# Tuning a minibinder against bacterial inorganic pyrophosphatase

The target is a bacterial inorganic pyrophosphatase.

Target sequence: MAPLPPEPVPDLALAADDPAAFWRAIDEIVNNSRLVIDRPAGSHHPKYRHVTYPLDYGYLADTASMDGGGIDVWRGRSGSTEPVAIACTVDLLKKDSEIKILLGCTPQEVETVLRFHNSSKYMKAIVVTRP

Starting binder: MSPKEILEKYIEILKKNPDSVTFKDLEAMLDIAEEIKSKNNSEELDALFDEALDLIADVANEKADQDPERATPIAMHHIVV

Backbone model:
């Protein structure tokens, strides 16, 4: 049985970059931006009051995403601000995609974020973990 | 019916008689609206689409006590902005 491979797409940045450079850029933007947690873990959405946020949810002030607000973040229970993963979301109703930075999340907390973003058939997400 | 007529009909139903609309109806409306959005690119249709989405989410929210697990996905695009 042949594996599905990875036949790799050619890596056009092979000679110039290493994987750590991406995560150092994430570190830089996180370290130099003000973190705002406007949806603490256990809080309800102000309009959709039946929805409870499973972890701290917020954004990086003075950064930009598709909606014109800051880059979104989820923060694990430890309170660490170390970037450990990103979630890449696609929203079929808005026809957009975004990243969300996972700060200090355990593997179980990463799984919780992934489930949260995959609960709708119109929004899907994958996670890329930091090596 | 045209995509415009479909979205206008959903908006009419959701405004005039939301209590008659079930979660199954809301989910079906979303399926059709998403299909319209994916295949069409028009400012007029986008405005109707946005209004229909807001109303679908609002009606699901009014019913959320009945089935919160079903209501949440319908409004996910507002919840994680």
């Amino acid at each position: 049985m042949a594996p599905l491979p990875p036949e790799p797409v050619p890596d056009l940045a092979l000679a110039a970059d290493d994987p750590a450079a991406f995560w150092r850029a994430i570190d830089e933007i996180v370290n130099n931006s003000r973190l705002v947690i406007d949806r603490p873990a256990g809080s309800h959405h102000p309009k959709y009051r039946h929805v409870t946020y499973p972890l701290d949810y917020g954004y990086l002030a003075d950064t930009a995403s598709m909606d014109g607000g800051g880059i979104d973040v989820w923060r694990g229970r430890s309170g660490s601000t170390e970037p450990v993963a990103i979630a890449c979301t696609v929203d079929l109703l808005k026809k957009d995609s975004e990243i969300k930075i996972l700060l200090g999340c355990t593997p179980q907390e990463v799984e919780t974020v992934l489930r949260f973003h995959n609960s709708s058939k119109y929004m899907k997400a994958i996670v890329v973990t930091r090596p | 019916m045209s995509p415009k007529e479909i979205l206008e009909k959903y908006i009419e139903i959701l405004k005039k008689n939301p209590d008659s609309v079930t979660f199954k109806d809301l989910e079906a409306m979303l399926d059709i609206a998403e299909e319209i959005k994916s295949k069409n690119n028009s400012e007029e249709l986008d405005a109707l689409f946005d209004e229909a989405l807001d109303l679908i989410a609002d009606v699901a929210n009014e019913k959320a006590d009945q089935d919160p697990e079903r209501a949440t996905p319908i409004a996910m695009h507002h919840i994680v902005v």

All structures and binding changes are computed rather than measured, with each outcome reflecting how a structure prediction model rates that variant's interface.

## Round 1: V81S

With V81S, at the binder's C-terminus, the modelled interface improves over the starting design. Valine only grazes the target's Tyr57, Asp67, Asp72 and Lys94, and serine stays lightly in touch with all but Asp67. A polar side chain may suit these largely charged surroundings better, though such faint contacts explain little. This variant becomes the reference, the design that new mutations are made on and compared with.

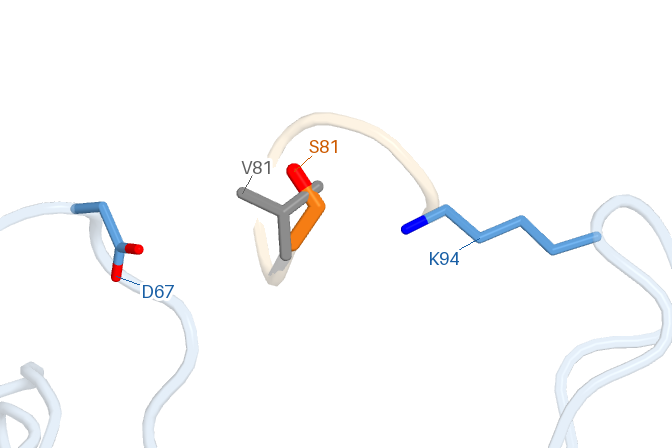
V81S, with the old side chain in gray, the new one in orange and the target's Asp67 and Lys94 in blue. Each close-up shows one of several predicted models, with close polar atoms joined by dashes; the text counts only contacts that most of the models share.

## Round 2: L30Y

L30Y, in helix 2, ranks far lower than the reference. Tyrosine rests against the target's Leu93 and Tyr122 as leucine does, but the binder's Pro68 and Thr72 lose their hold on target His50, which now hydrogen-bonds to binder Asn61. The larger ring may nudge distant parts of the interface out of alignment. Leu30 stays.

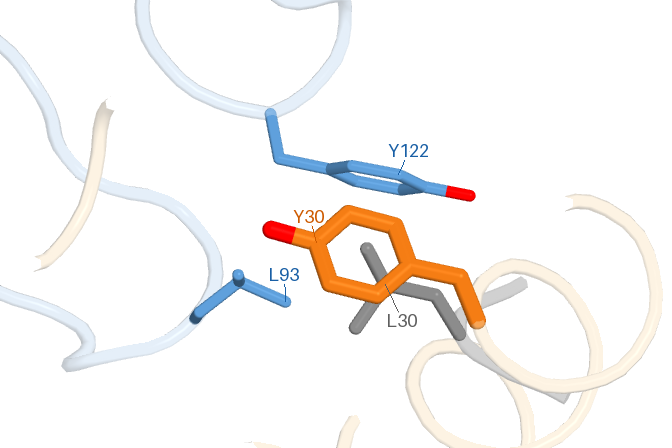
L30Y beside the target's Leu93 and Tyr122.

## Round 3: E27K

E27K reverses a charge in helix 2 and gives a much poorer predicted binder. Glutamate only brushes target Tyr122, and lysine finds no lasting partner. The binder shifts, separating its Leu30 from target Leu93 and Tyr122 and breaking the salt bridge from its Asp31 to target Lys121. Positive charge may be unwelcome near that target lysine, so the loss could be electrostatic. The mutation is dropped.

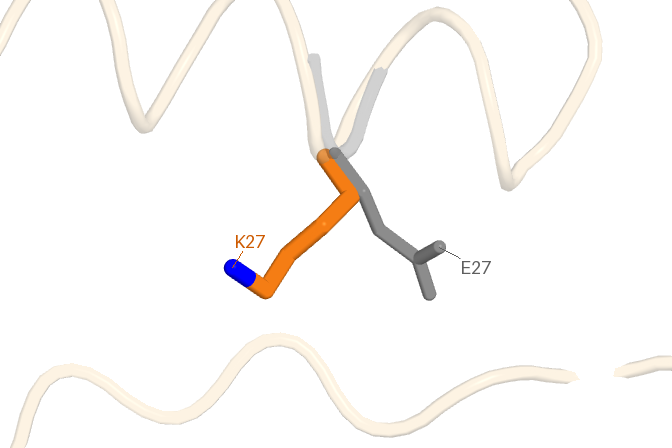
E27K, with the old binder laid onto the new pose and no target residue near enough to draw.

## Round 4: P68T

After P68T, in helix 4, the modelled interface deteriorates sharply. Proline leans on target His50, whereas threonine makes no stable contact. The binder repositions, and its Leu30 again leaves target Leu93 and Tyr122. Proline's rigid ring may both supply a contact surface and set the local backbone shape. The reference keeps Pro68.

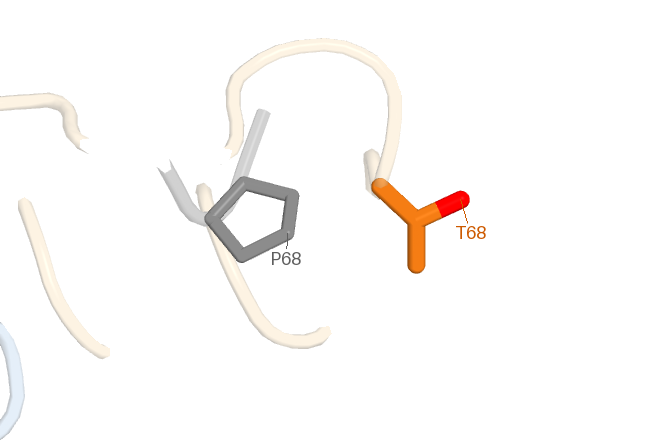
P68T, with the old binder superimposed on the new pose and no target residue within drawing range.

## Round 5: N61R

The helix 3 mutation N61R ranks far lower. Asparagine hydrogen-bonds to the backbone of target Lys47 and lies against target Tyr48. Arginine touches both residues, but gives up the hydrogen bond and brings its positive charge close to the lysine's. The lost bond and the repulsion probably both contribute, and Asn61 remains.

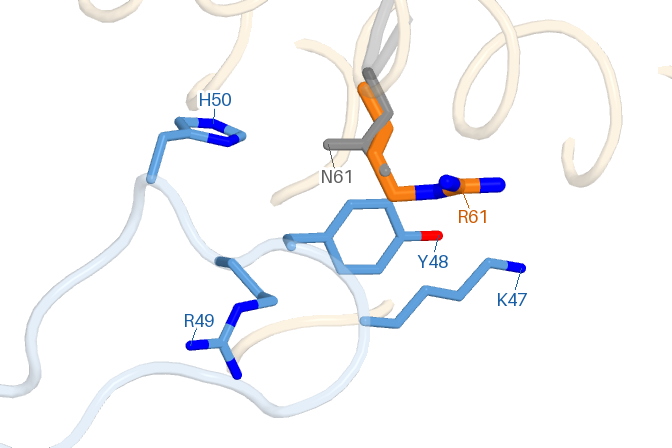
N61R among the target's Lys47, Tyr48, Arg49 and His50.

## Round 6: A71G

A71G removes a methyl group from helix 4, and the result is a far poorer predicted binder. Alanine's contact with target His50 disappears, and the binder settles into another pose, losing contacts made by its Leu30 and Asp31. Glycine also tends to loosen helices, which may add to the cost. Ala71 is retained.

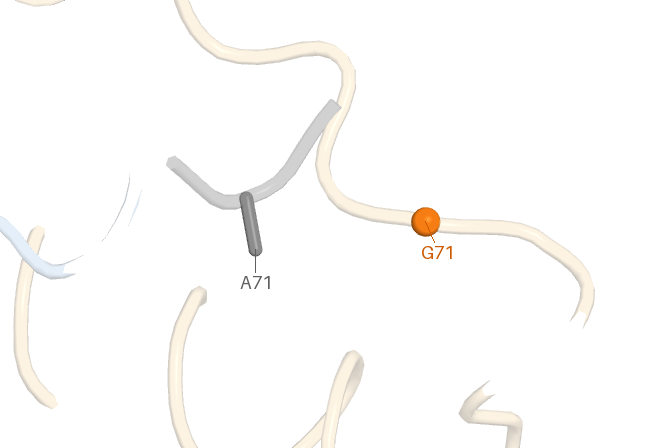
A71G, with the old binder overlaid on the new pose and no target residue close enough to show.

## Round 7: M76H

With M76H, also in helix 4, the modelled interface deteriorates greatly. Methionine nestles against the target's Ser120 and Met123. Histidine gains a hydrogen bond to the backbone of target Ser119 but no longer reaches Met123, and the binder's Leu30 and Asp31 lose contacts too. A new polar bond apparently cannot replace flexible hydrophobic packing here. The reference is unchanged.

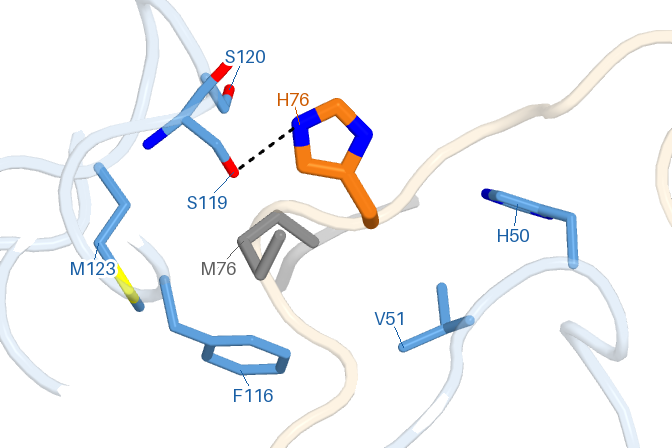
M76H with target residues including Phe116, Ser119, Ser120 and Met123.

## Round 8: P73Q

P73Q, in helix 4, ranks about level with the reference. Glutamine preserves proline's contact with target Ser120 and adds a backbone hydrogen bond to it. Proline thus seems replaceable here, but the extra bond brings no predicted advantage, and the mutation is not carried forward.

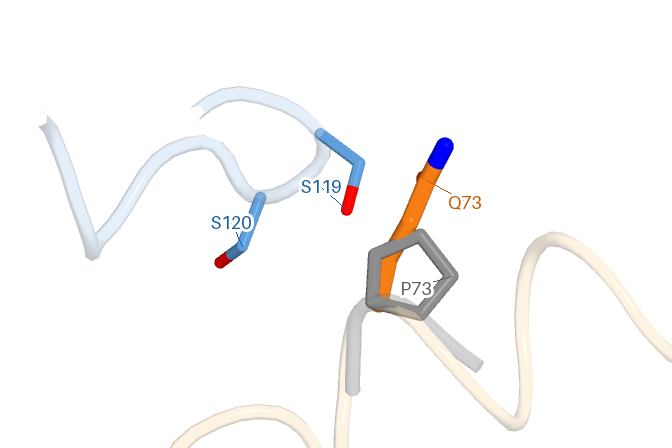
P73Q next to the target's Ser119 and Ser120.

## Round 9: S81Q

S81Q changes the C-terminal residue again and leaves the modelled interface essentially as good as before. Serine skims the target's Tyr57, Asp72 and Lys94, while glutamine skims Asp67 and Lys94. Together with round 1, this suggests that polarity matters more than length at this loosely engaged position. Ser81 stays.

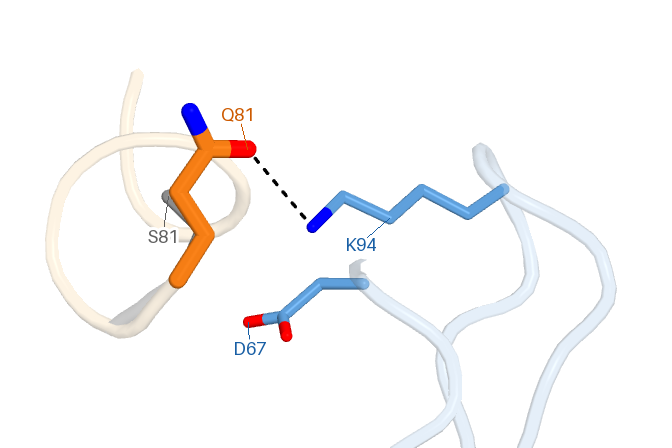
S81Q near the target's Asp67 and Lys94.

## Round 10: P73R

P73R puts a positive charge in helix 4 and yields a much poorer predicted binder. The side chain's contact moves from target Ser120 to Ser119, and binder His77 loses its backbone hydrogen bond to target Lys94. Because glutamine is tolerated here, arginine's charge or bulk is a likelier cause than the loss of proline. The mutation is discarded.

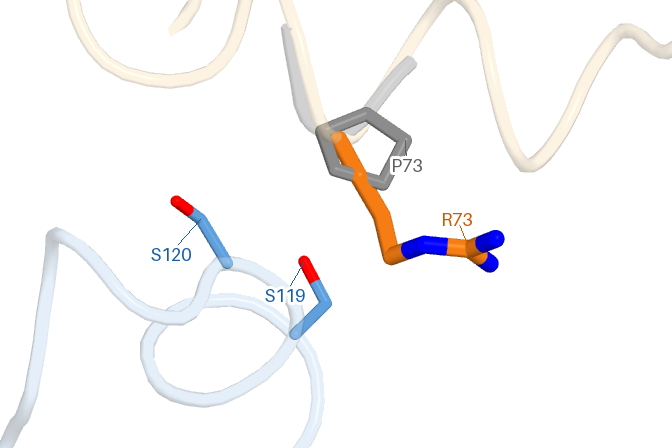
P73R alongside the target's Ser119 and Ser120.

## Round 11: E34V

E34V, in helix 2, ranks far lower. Glutamate lies across the target's Leu92, Leu93 and Tyr122, a reminder that charged side chains can also pack. The model cannot place the valine variant reliably, so its contacts are unknown. A short, branched side chain may lack the reach or strain the helix. Glu34 is kept.

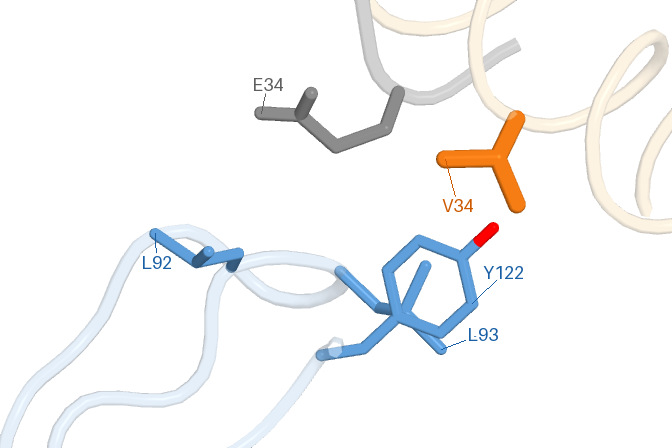
E34V with the target's Leu92, Leu93 and Tyr122.

## Round 12: V80M

When V80M lengthens a side chain at the end of helix 4, the modelled interface deteriorates. Methionine keeps valine's contacts with target Phe116, His117 and Met123, but the backbone hydrogen bonds to target Tyr57 and Lys100 vanish. Binder Ile79 also loses its packing against target Tyr53 and Phe116. The longer side chain may fit only by displacing the backbone. Val80 remains.

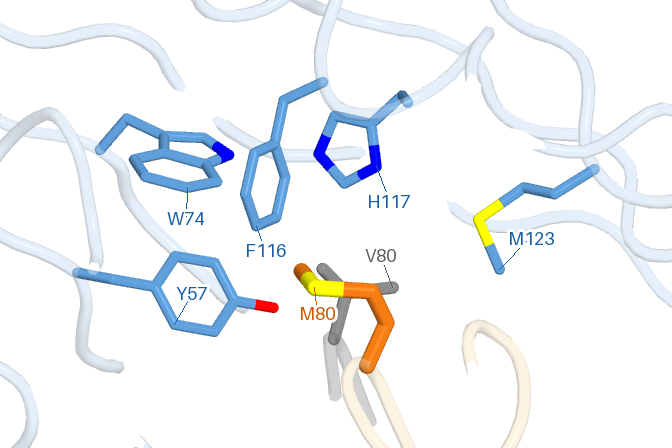
V80M amid the target's Tyr57, Trp74, Phe116, His117 and Met123.

## Round 13: E34D

E34D shortens a helix 2 side chain by one carbon, making a poorer predicted binder. Aspartate still touches target Leu93 and forms a salt bridge with target Lys95, but lets go of Leu92 and Tyr122. The binder's Asp31 and His77 each lose a backbone hydrogen bond as well. Since both aspartate and valine fall short, glutamate's length appears to matter. The reference stands.

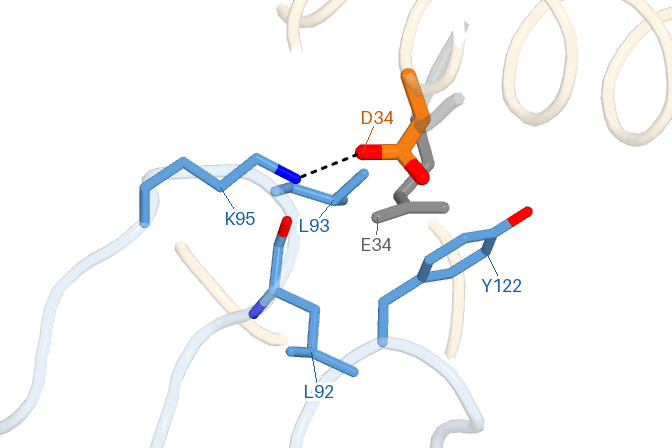
E34D beside the target's Leu92, Leu93, Lys95 and Tyr122.

## Round 14: I79V

The helix 4 mutation I79V leaves the ranking about where it was. Valine retains isoleucine's contacts with target Tyr48 and Val51 and its backbone hydrogen bond to target Tyr53, but trades packing against target Tyr53 and Phe116 for His45. New contacts by binder Met76 and Val80 may offset losses here and at binder Pro68 and Thr72. Ile79 stays.

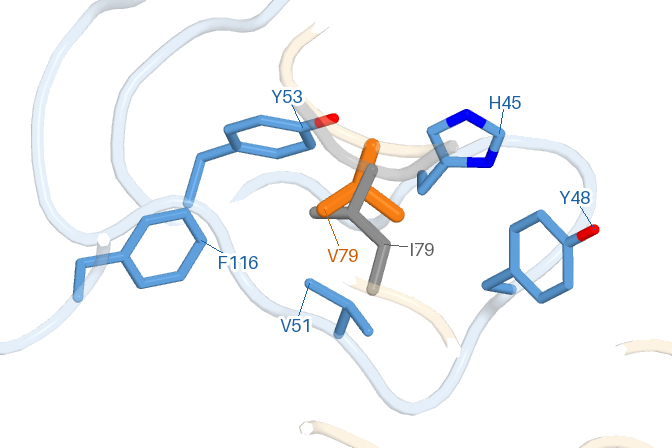
I79V among the target's His45, Tyr48, Val51, Tyr53 and Phe116.

## Round 15: K37F

K37F, in helix 2, gives a better predicted binder. Lysine contacts only target Lys95. Phenylalanine keeps that contact and its backbone hydrogen bond while also covering target Leu93 and Lys94. The ring probably buries more nonpolar surface, and removing a positive charge beside two target lysines may help too. This variant, which also carries V81S, becomes the reference.

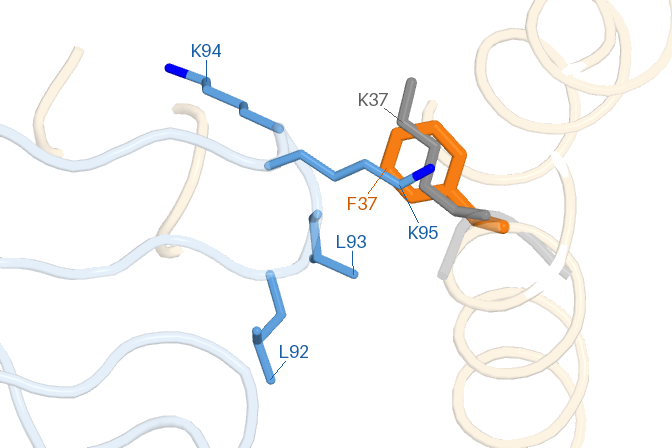
K37F with the target's Leu92, Leu93, Lys94 and Lys95.

## Round 16: I79V

I79V, now made in helix 4 of the new reference, again ranks about the same. Valine once more exchanges packing against target Tyr53 and Phe116 for His45 and keeps the backbone hydrogen bond. Binder His77 gains contacts with target Asp91 and Lys94, while binder Leu30, Pro68 and Thr72 lose some of theirs. Either branched hydrophobic residue seems to serve, and the reference keeps isoleucine.

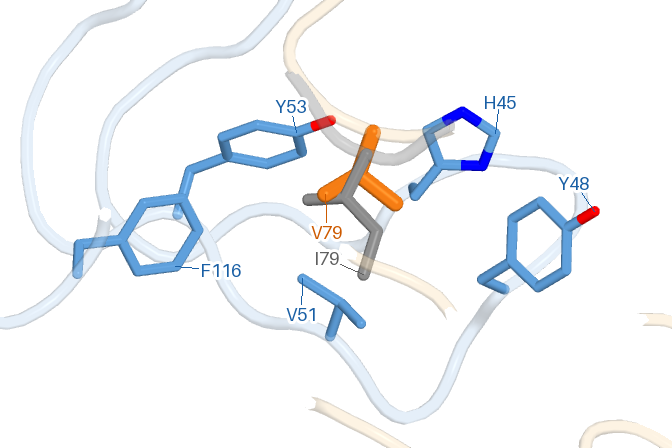
I79V surrounded by the target's His45, Tyr48, Val51, Tyr53 and Phe116.

## The final design and what the target wants

The best design overall is the one from round 15, combining V81S and K37F. It ranks higher than the start, and its interface is predicted with confidence.

Final binder: MSPKEILEKYIEILKKNPDSVTFKDLEAMLDIAEEIFSKNNSEELDALFDEALDLIADVANEKADQDPERATPIAMHHIVS

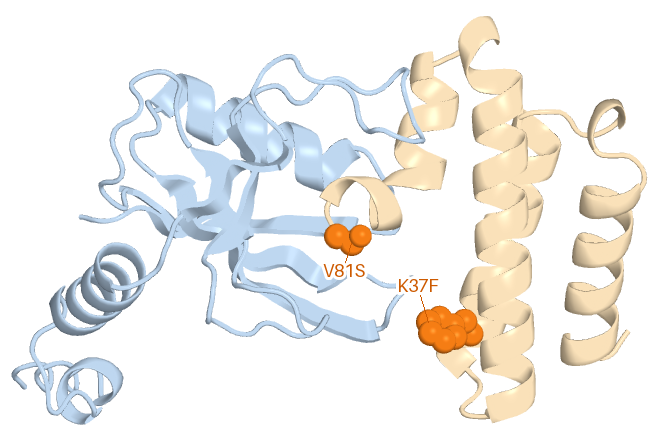
The whole final complex, with the target in pale blue, the binder in pale orange and the side chains that differ from the start as orange spheres.

Against the target's Leu92 to Lys95, Lys121 and Tyr122, the predictions favor a binder helix with leucine at 30, a salt-bridging aspartate at 31, glutamate's reach at 34 and an aromatic ring at 37. Along the target's Lys47 to His50, they favor keeping the binder's hydrogen-bonding Asn61 and its compact Pro68 and Ala71. Around target Phe116 and Met123, they favor hydrophobic binder residues of suitable size: methionine at 76, isoleucine or valine at 79, and valine at 80. Binder position 81 does better with a polar residue, and 73 accepts proline or glutamine.

The predictions disfavor new positive charge at binder positions 27, 61 and 73, extra bulk at 30 and 80, and shorter side chains at 34 and 71. They also disfavor giving up packing for a new hydrogen bond or salt bridge, as at 76 and 34.